User: The target is a bacterial 3-hydroxyacyl-ACP dehydratase.

Target sequence: MVTVDIEELLPHRNGMKLIDSIIEVDKEGAVSKATVTEKWPLIEGGSINPIVLIELVAQTAGICIGWEEHKKKGGNIKGKGWLAGVKEARFYCESIPLDSQIMTEVRRVFDFENYHEILGMIRVDGELVGKVSVQIVKSVPG

Starting binder: MLTEEEKKEKGWLKMLKKLKKEYKKAKKELKKEKEKNGEDDDEDAKFEVVLFIKELFFFFFFF

The predicted pose of the binder on its target:
């Protein structure tokens, strides 16, 4: 059971917070759940554009990285992280319908200093709908 | 006057629209390549769009 509130790890609030719950998280990865609602960005004709899967991977990756630091520092978060780019995103569907439950699994693939590559696998009803590799850059104020 | 949260949401939506533009571009290029190569008749072809984006830099999380 994950005991950390998503809002303690991510700056996303209200409509920007797409992740409903953290299913699993550890130092190697995370699994999140999100349900498509009418308030999601890029809703057209009762479905979303697959590009939103990049955002789900990014938010889930932020949970993974932020949770490790949160656990080490007891909630005393000092730094910020950015989505620097998308190394590669592959989409296997044209759209995702309203009310779909989306499962996003991310894992660390490459870490070097403040640079990280995270691979996300996104599924709806067990079927893979996307694979997204994101590039994350961290900084510490100072 | 917009609140700090409204400013963040506007920036976030702008990023997502930029990503959608890149997606549309990639999808259009793939369609052109398939038509050029005569691959429109491939019955076993699966839907796939591939995208690469550099220098996005959007604030995303705390650590």
């Amino acid at each position: 059971m994950v005991t950390v509130d998503i809002e303690e790890l991510l700056p996303h609030r209200n409509g920007m917070k797409l992740i409903d719950s953290i299913i699993e998280v550890d130092k190697e990865g995370a699994v999140s759940k999100a349900t498509v609602t009418e308030k999601w960005p890029l809703i057209e004709g009762g479905s979303i554009n697959p590009i939103v899967l990049i955002e789900l991977v990014a938010q889930t990756a932020g949970i993974c990285i932020g949770w490790e630091e949160h656990k080490k520092k007891g909630g005393n978060i000092k730094g910020k992280g950015w989505l620097a780019g998308v190394k590669e995103a592959r989409f296997y569907c044209e759209s995702i319908p309203l009310d779909s439950q989306i499962m996003t699994e991310v894992r660390r693939v490459f870490d070097f200093e403040n640079y990280h590559e995270i691979l996300g696998m996104i599924r709806v009803d067990g079927e893979l709908v996307g694979k997204v590799s994101v590039q994350i850059v961290k900084s510490v104020p100072g | 006057m917009l609140t700090e949260e409204e400013k963040k949401e506007k920036g976030w939506l702008k990023m997502l629209k930029k990503l959608k533009k890149e997606y549309k571009k990639a999808k259009k290029e793939l369609k052109k390549e398939k038509e050029k190569n005569g691959e429109d008749d491939d019955e076993d072809a699966k839907f796939e769009v591939v995208l690469f984006i550099k220098e996005l830099f959007f604030f995303f999380f705390f650590f």

Model: Every structure and outcome here comes from a prediction, not an experiment.

User: In the binder's first helix, Glu9 touches target Met16. In its first strand, Leu51 pairs backbones with target Ala89 and touches Phe91. Does E9F/L51I enhance affinity over the starting parent?

Model: No, predicted affinity is comparable, so the parent stays. Phe9 still meets target Met16, and Ile51 keeps the pairing while adding side-chain contact with Ala89. The similar contacts probably explain the tie.

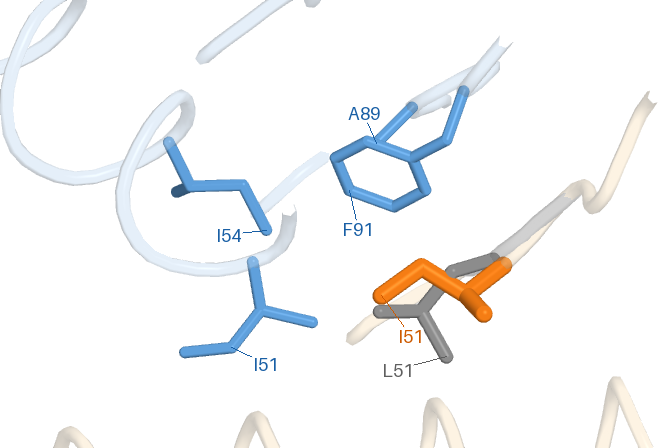
L51I beside target Ala89 and Phe91, with the old side chain gray, the new one orange and target residues blue. Each close-up shows one of several predicted models, with close polar atoms joined by dashes; only those that persist from model to model count as bonds in the text.

User: Loop residue Phe57 touches target Ala84. In the second strand, Phe60 lies against target His12, Gln59 and Trp82, and Phe63 against Lys80 and Lys138. Does F57Y/F60I/F63N bind less well?

Model: No, it is predicted to bind about as well, and the parent stands. Tyr57 gains a backbone hydrogen bond to target Leu83, while Ile60 and Asn63 only graze the surface. Those losses cost surprisingly little.

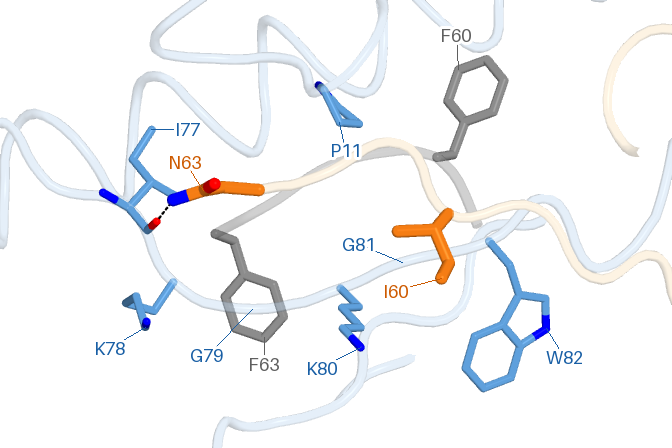
F60I/F63N near target Pro11, Lys78, Gly79 and Gly81.

User: Helix residue Leu19 contacts target Ile51 and Ile54. In the first strand, Val50 touches target Glu88 and Arg90, and Ile53 pairs with Val86. How does L19I/V50I/I53E affect recognition?

Model: Predicted recognition suffers, so the mutant is dropped. Both isoleucines make only glancing contact, and Glu53 loses the pairing. A charge beside hydrophobic target Val86 may unseat the strand, though the other changes could contribute.

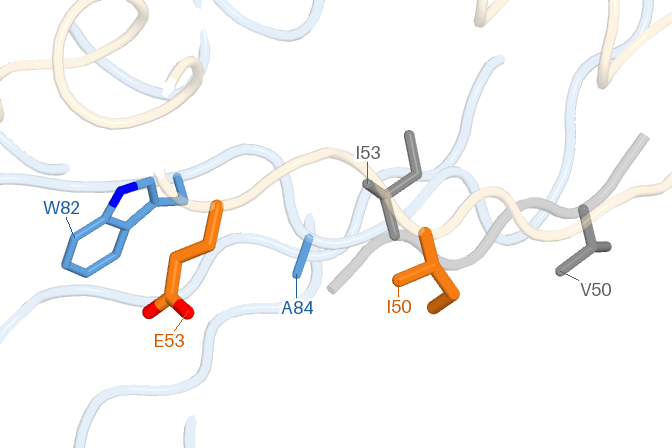
V50I/I53E near target Trp82 and Ala84, with the old binder overlaid on the new pose.

User: Loop residue Leu56 touches target Leu83 and hydrogen-bonds to Ala84's backbone, while binder Phe60 and Phe63 pack broadly. Would L56Y/F60H/F63M strengthen the grip?

Model: No, predicted binding stays roughly where it was, and so does the parent. Tyr56 rests on target Ala84, with His60 and Met63 making light contact. Neither phenylalanine appears essential in this parent.

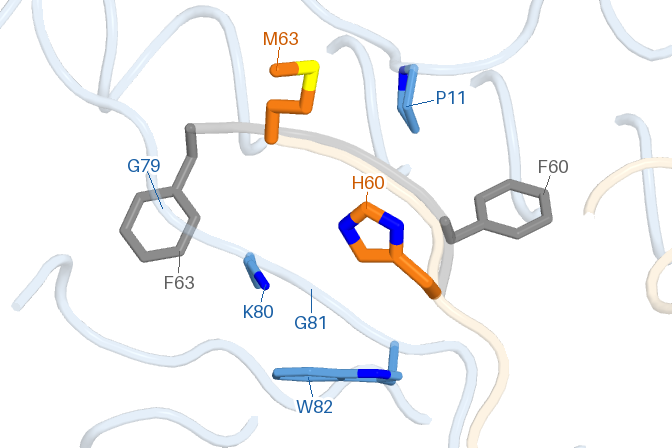
F60H/F63M near target Pro11, Lys80 and Trp82, with the old binder overlaid.

User: Binder Ile53 pairs with target Val86, and second-strand Phe61 contacts target Gly62, Ile65, Gly81 and Ile136. Does I53V/F61W enhance affinity?

Model: No, it is comparable in the model and is not adopted. Val53 preserves the pairing. Trp61 keeps target Gly81 but shifts toward Pro11, His12 and Trp82, apparently trading one patch for another.

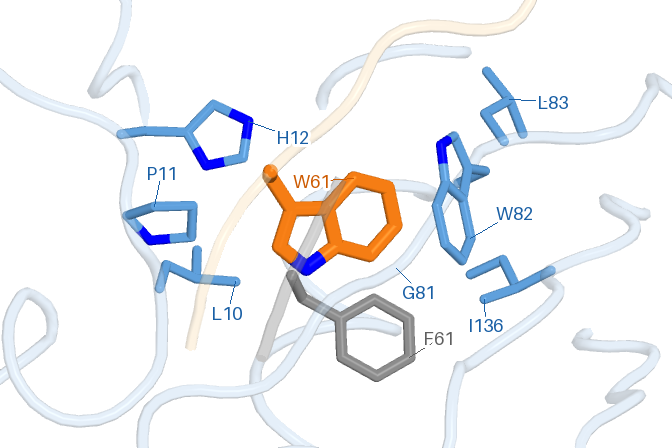
F61W among target Pro11, His12, Gly81 and Trp82, with the old binder overlaid.

User: Binder Val50 and Phe52 both lie against target Glu88. Does V50I/F52Q bind less well?

Model: No, predicted binding is level, leaving the parent in place. Ile50 retains valine's contacts, and Gln52 hydrogen-bonds to the backbone of target Lys87, perhaps compensating for the lost ring.

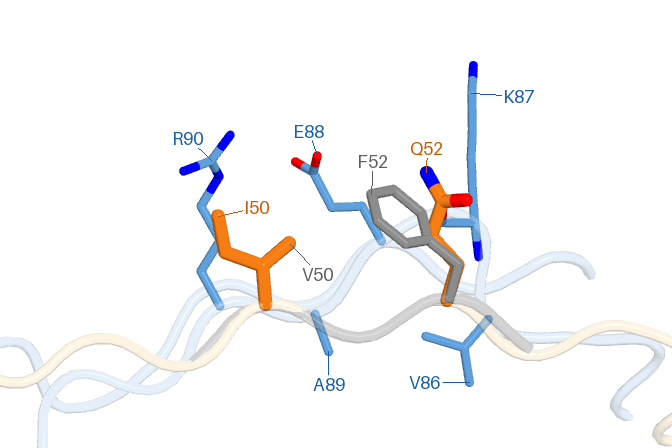
V50I/F52Q beside target Lys87, Glu88 and Arg90.

User: Second-strand Phe59 touches target Pro11, Lys80 and Trp82, and Phe61 reaches target Ile65 and Ile136. What does F59N/F61Y do to recognition?

Model: Predicted recognition is essentially the same, so neither change is kept. Asn59 holds only target Trp82, while Tyr61 takes over Pro11 and Lys80, possibly cushioning the loss.

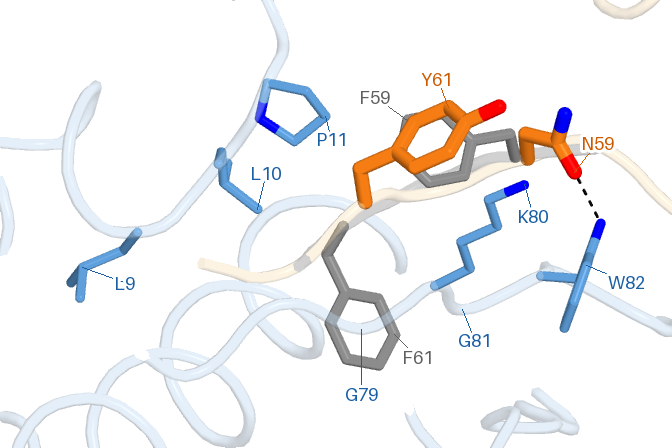
F59N/F61Y near target Pro11, Lys80 and Trp82.

User: Helix residue Glu6 has no steady contact, Leu51 pairs with target Ala89, and Phe60 touches target His12, Ala58, Gln59 and Leu83, among others. Would E6Q/L51I/F60M strengthen the grip?

Model: Yes, predicted binding strengthens, and this becomes the parent. Gln6 stays free, Ile51 adds packing on target Ala89, and Met60 keeps those four contacts. Binder Lys27 also gains a salt bridge to target Glu94. Flexible methionine may fit more comfortably, but no mutant isolates it.

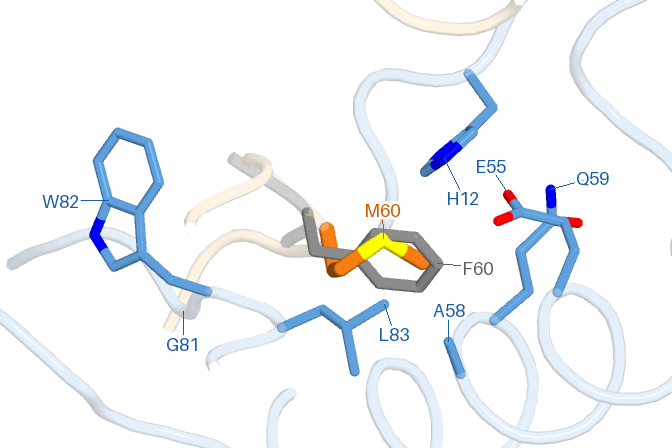
F60M among target His12, Ala58, Gln59 and Leu83.

User: In the helix, Leu16 touches target Pro41 and Glu55, and Tyr23 contacts target Asn49, Pro50, Ile51 and Phe91. Binder Phe59 meets target Pro11, Lys80 and Trp82. Does L16Q/Y23W/F59M enhance affinity?

Model: No, predicted affinity is greatly diminished, and the parent stays. Trp23 keeps tyrosine's partners, but Gln16 retains only target Pro41 and Met59 only Lys80. Binder Trp12 loses contacts too, so polar glutamine or bulky tryptophan may disturb the helix's seating.

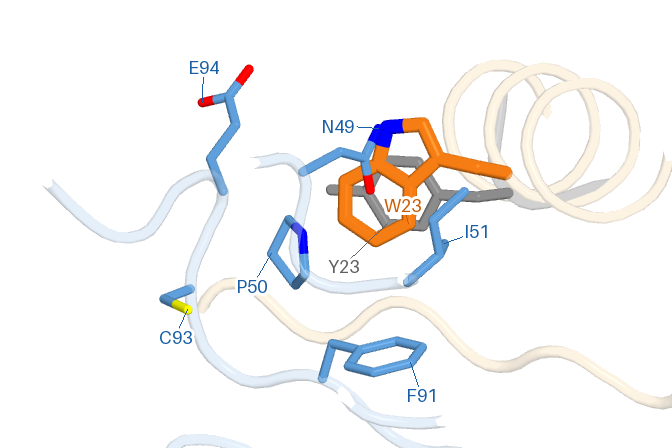
Y23W against target Asn49, Pro50, Ile51 and Phe91.

User: Binder Glu9 touches target Met16, Phe52 touches target Glu88, and Leu56 now spans target Leu83 to Gly85. Does E9V/F52L/L56I bind less well?

Model: Yes, far less well by prediction, so it is discarded. The pose is too uncertain to read contacts from. Branching next to the backbone could strain the helix at 9 or the loop at 56, but that is conjecture.

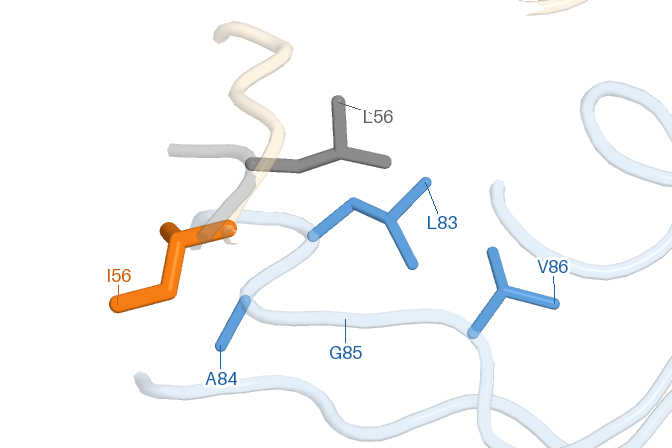
L56I near target Leu83, Ala84 and Gly85.

User: Binder Ile53 pairs with target Val86, Met60 touches target His12 and Leu83, and Phe61 reaches target Ile65 and Ile136. How does I53L/M60S/F61L affect recognition?

Model: It suffers in the prediction, and the parent remains. Leu53 keeps the pairing, but Ser60 merely brushes the target and Leu61 touches only Pro11. Shrinking both neighbors probably loosens the strand, which loses their backbone bonds to target Gly81.

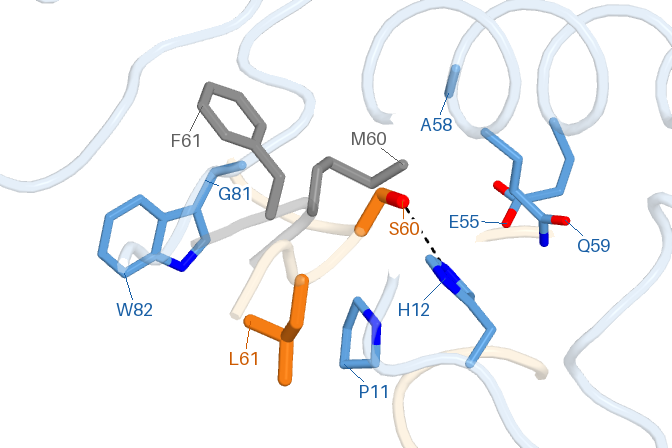
M60S/F61L near target Pro11, His12 and Gly81, with the old binder overlaid.

User: Binder Met60 sits by target Ala58 and Gln59, while Phe63 bonds to the backbone of target Lys78 and Gly79 and touches Lys80 and Lys138. Would M60Y/F63K strengthen the grip?

Model: No, the modelled grip weakens, so the parent stays. Tyr60 adds a hydrogen bond to target Glu55, but Lys63 has no stable contact. Repulsion from the target's lysines is a plausible cause.

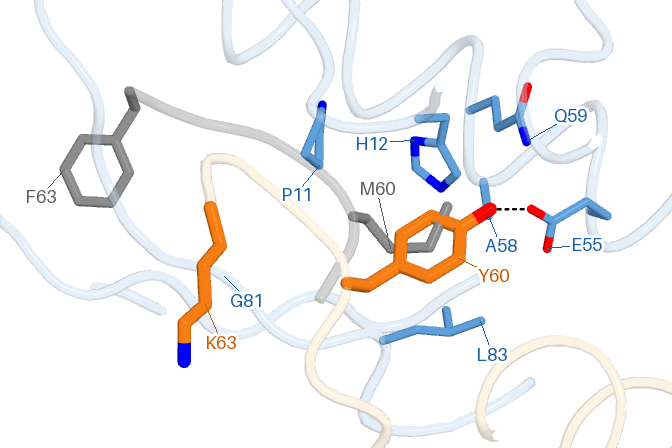
M60Y/F63K, with target His12, Glu55, Gln59 and Leu83 drawn.

User: Binder Leu56 bonds to target Ala84's backbone, and Phe61 contacts target Gly62, Ile65 and Ile136. Does L56P/F61M enhance affinity?

Model: No, predicted affinity is diminished, and the mutant is set aside. Pro56 loses that bond, as does binder Phe58 with target Leu83. Met61 keeps target Ile136 but loses Gly62 and Ile65. Proline, lacking an amide hydrogen, may disrupt the pairing, and methionine may cover too little.

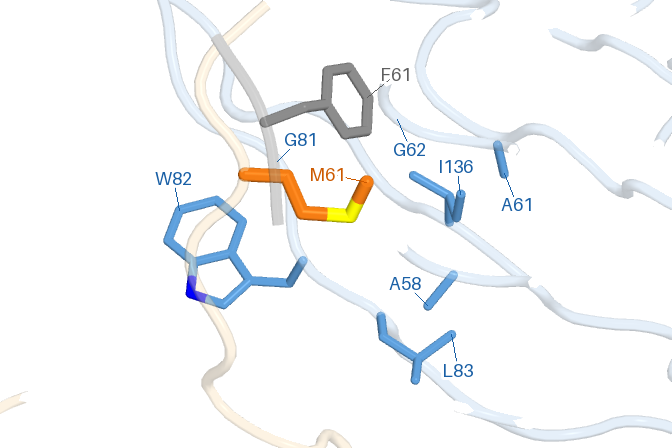
F61M among target Ala58, Gly81 and Ile136.

User: Binder Ile53 pairs with target Val86. Second-strand Phe62 bonds to target Leu9's backbone and touches Leu10, Pro11 and Ile77. Does I53V/F62D bind less well?

Model: No, it is predicted to bind better and becomes the parent. Val53 holds the pairing, while Asp62 exchanges phenylalanine's contacts for a salt bridge to target Lys80. Binder Trp12 also shifts onto target Pro11 and His12. An acid likely suits this lysine-rich edge, though neither change appears alone.

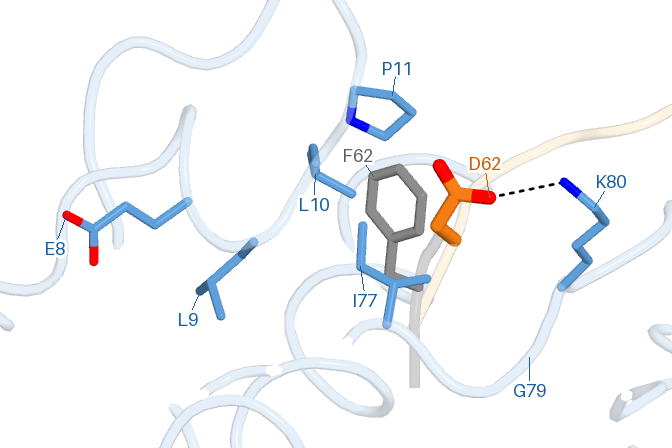
F62D near target Pro11, Ile77 and Lys80.

User: Helix residue Glu5 touches target Arg13, loop residue Lys54 grazes target Ala84, and Phe63 contacts target Ile65, Lys138 and Val140. What does E5R/K54R/F63Y do to recognition?

Model: Predicted recognition suffers, so the parent holds. Arg5 stays against target Arg13, and Arg54 finds no steady partner. Tyr63 bonds to target Ser139's backbone but loses Ile65 and Val140. Both the adjacent positive charges and the lost hydrophobic packing may hurt.

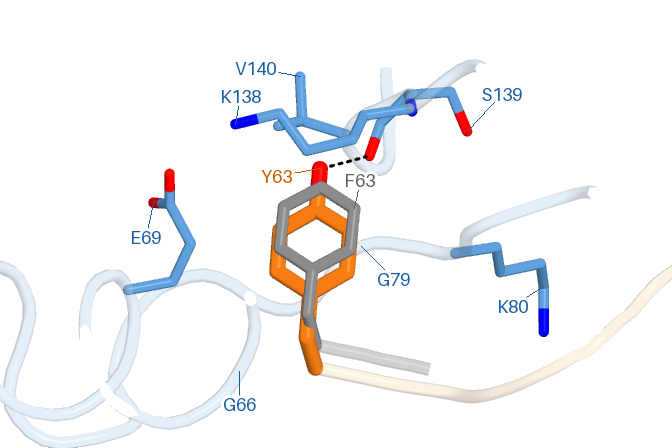
F63Y among target Glu69, Lys80, Lys138 and Ser139.

User: Helix residue Trp12 rests on target Pro11, His12 and Met16, and Phe63 on target Ile65 and Val140. Would W12H/F63Q strengthen the grip?

Model: No, the predicted grip is much weaker, and the parent stays. Binder His12 hydrogen-bonds to target His12 and Glu55, and Gln63 to target Leu9, Gly62 and Lys138. These bonds apparently cannot replace aromatic packing. Since an earlier parent tolerated Asn63, losing tryptophan is the likelier cause.

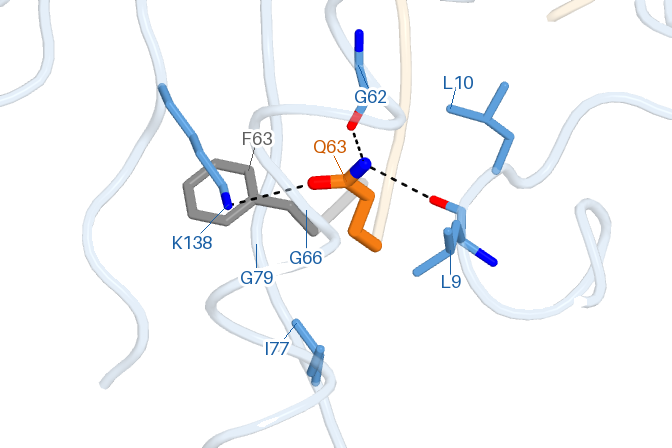
F63Q among target Leu9, Gly62, Gly66 and Lys138.

User: Binder Tyr23 and loop residue Phe47 both contact target Phe91, with Phe47 extending along Tyr92 to Glu94. Loop residue Glu55 skims target Ala84. Does Y23V/F47M/E55L enhance affinity?

Model: No, predicted affinity drops sharply, so it is not kept. No reliable pose emerges. Removing both rings around target Phe91 may eliminate an anchor, but the contacts cannot confirm that.

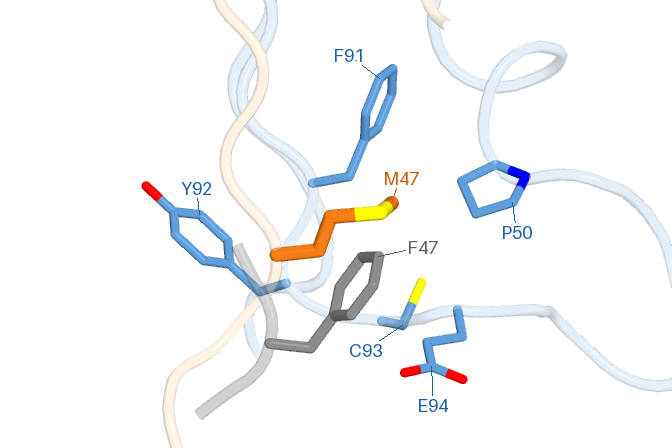
F47M near target Phe91, Tyr92, Cys93 and Glu94.

User: Binder Glu55 skims target Ala84, and Phe61 contacts target Pro11, Gly62, Ile65, Gly81 and Ile136. Does E55G/F61W bind less well?

Model: No, it is predicted to bind better and takes over as parent. Gly55 still hardly touches the target. Trp61 keeps all those partners, adds Leu10 and His12, and hydrogen-bonds to Ala58's backbone. The larger ring probably fills the site better. Its earlier tie suggests that context matters, perhaps including glycine's flexibility.

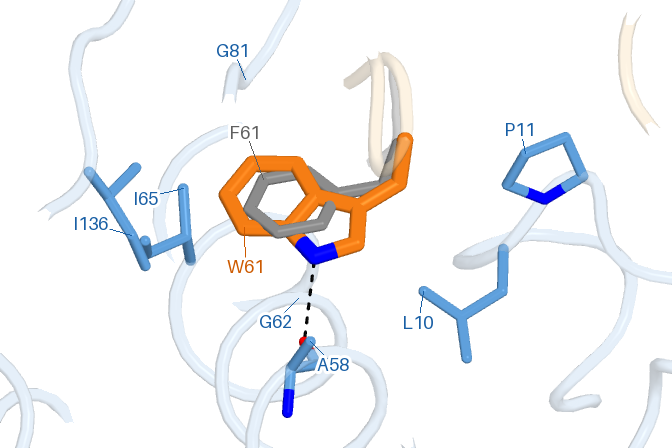
F61W among target Leu10, Pro11, Ala58, Ile65 and Ile136.

User: In the helix, Glu4 has no steady contact and Glu9 only brushes target Met16. How does E4K/E9F affect recognition?

Model: Predicted recognition suffers badly, so the parent stays. Lys4 remains free and Phe9 packs on target Met16, while binder Trp12 slides from target Pro11 and His12 toward Gly15, Leu18 and Pro41. An earlier mutant tolerated E9F, so the cause may be this parent's different helix seating or the charge reversal.

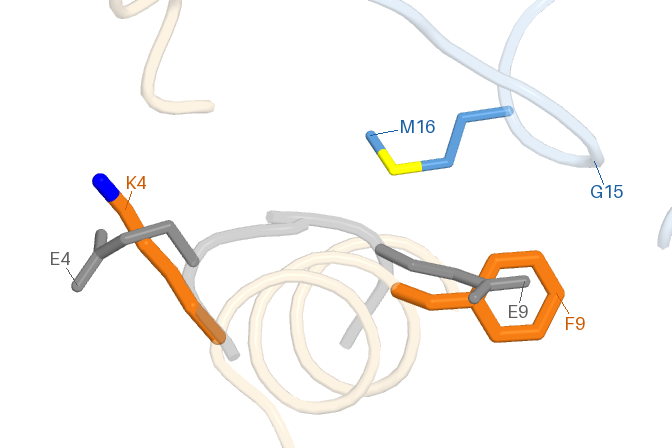
E4K/E9F, with target Gly15 and Met16 drawn.

User: Which design comes out best, and what does this target want?

Model: The best carries E6Q/L51I/I53V/E55G/F60M/F61W/F62D. It is predicted to bind far better than the start, with a confidently modelled interface.

Final binder: MLTEEQKKEKGWLKMLKKLKKEYKKAKKELKKEKEKNGEDDDEDAKFEVVIFVKGLFFFMWDF

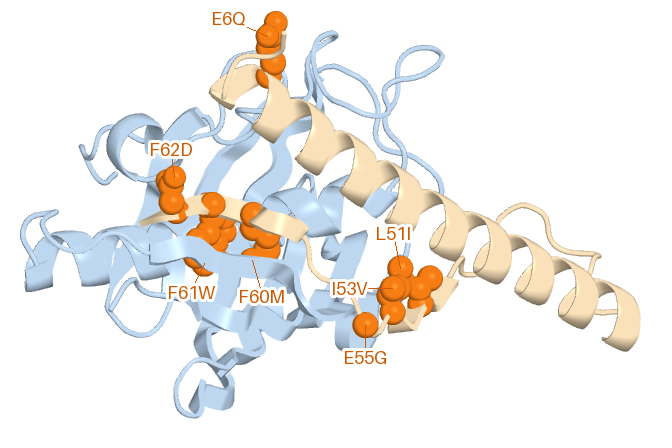
The final complex, with the target pale blue, the binder pale orange and changed side chains as orange spheres.

The predictions favor backbone pairing with target Phe91, Ala89 and Val86 through binder positions 49, 51 and 53, ideally with compact, branched hydrophobic side chains. Pairing continues along target Ala84, Leu83 and Gly81, where they favor Leu56, Met60 and a large aromatic at 61, followed by an acid at 62 near target Lys80 and phenylalanine at 63.

They also favor keeping binder Trp12, Leu16 and Leu19 as the helix's hydrophobic face, Tyr23 and Phe47 around target Phe91, and the salt bridges from binder Lys20, Lys27 and Glu48 to target Glu44, Glu94 and Arg90.

They disfavor a charge at binder position 53, proline at 56, positive charges at 5 or 63, and smaller replacements for the rings at 12, 23, 47 and 61. Because every mutant combines changes, each preference remains an inference.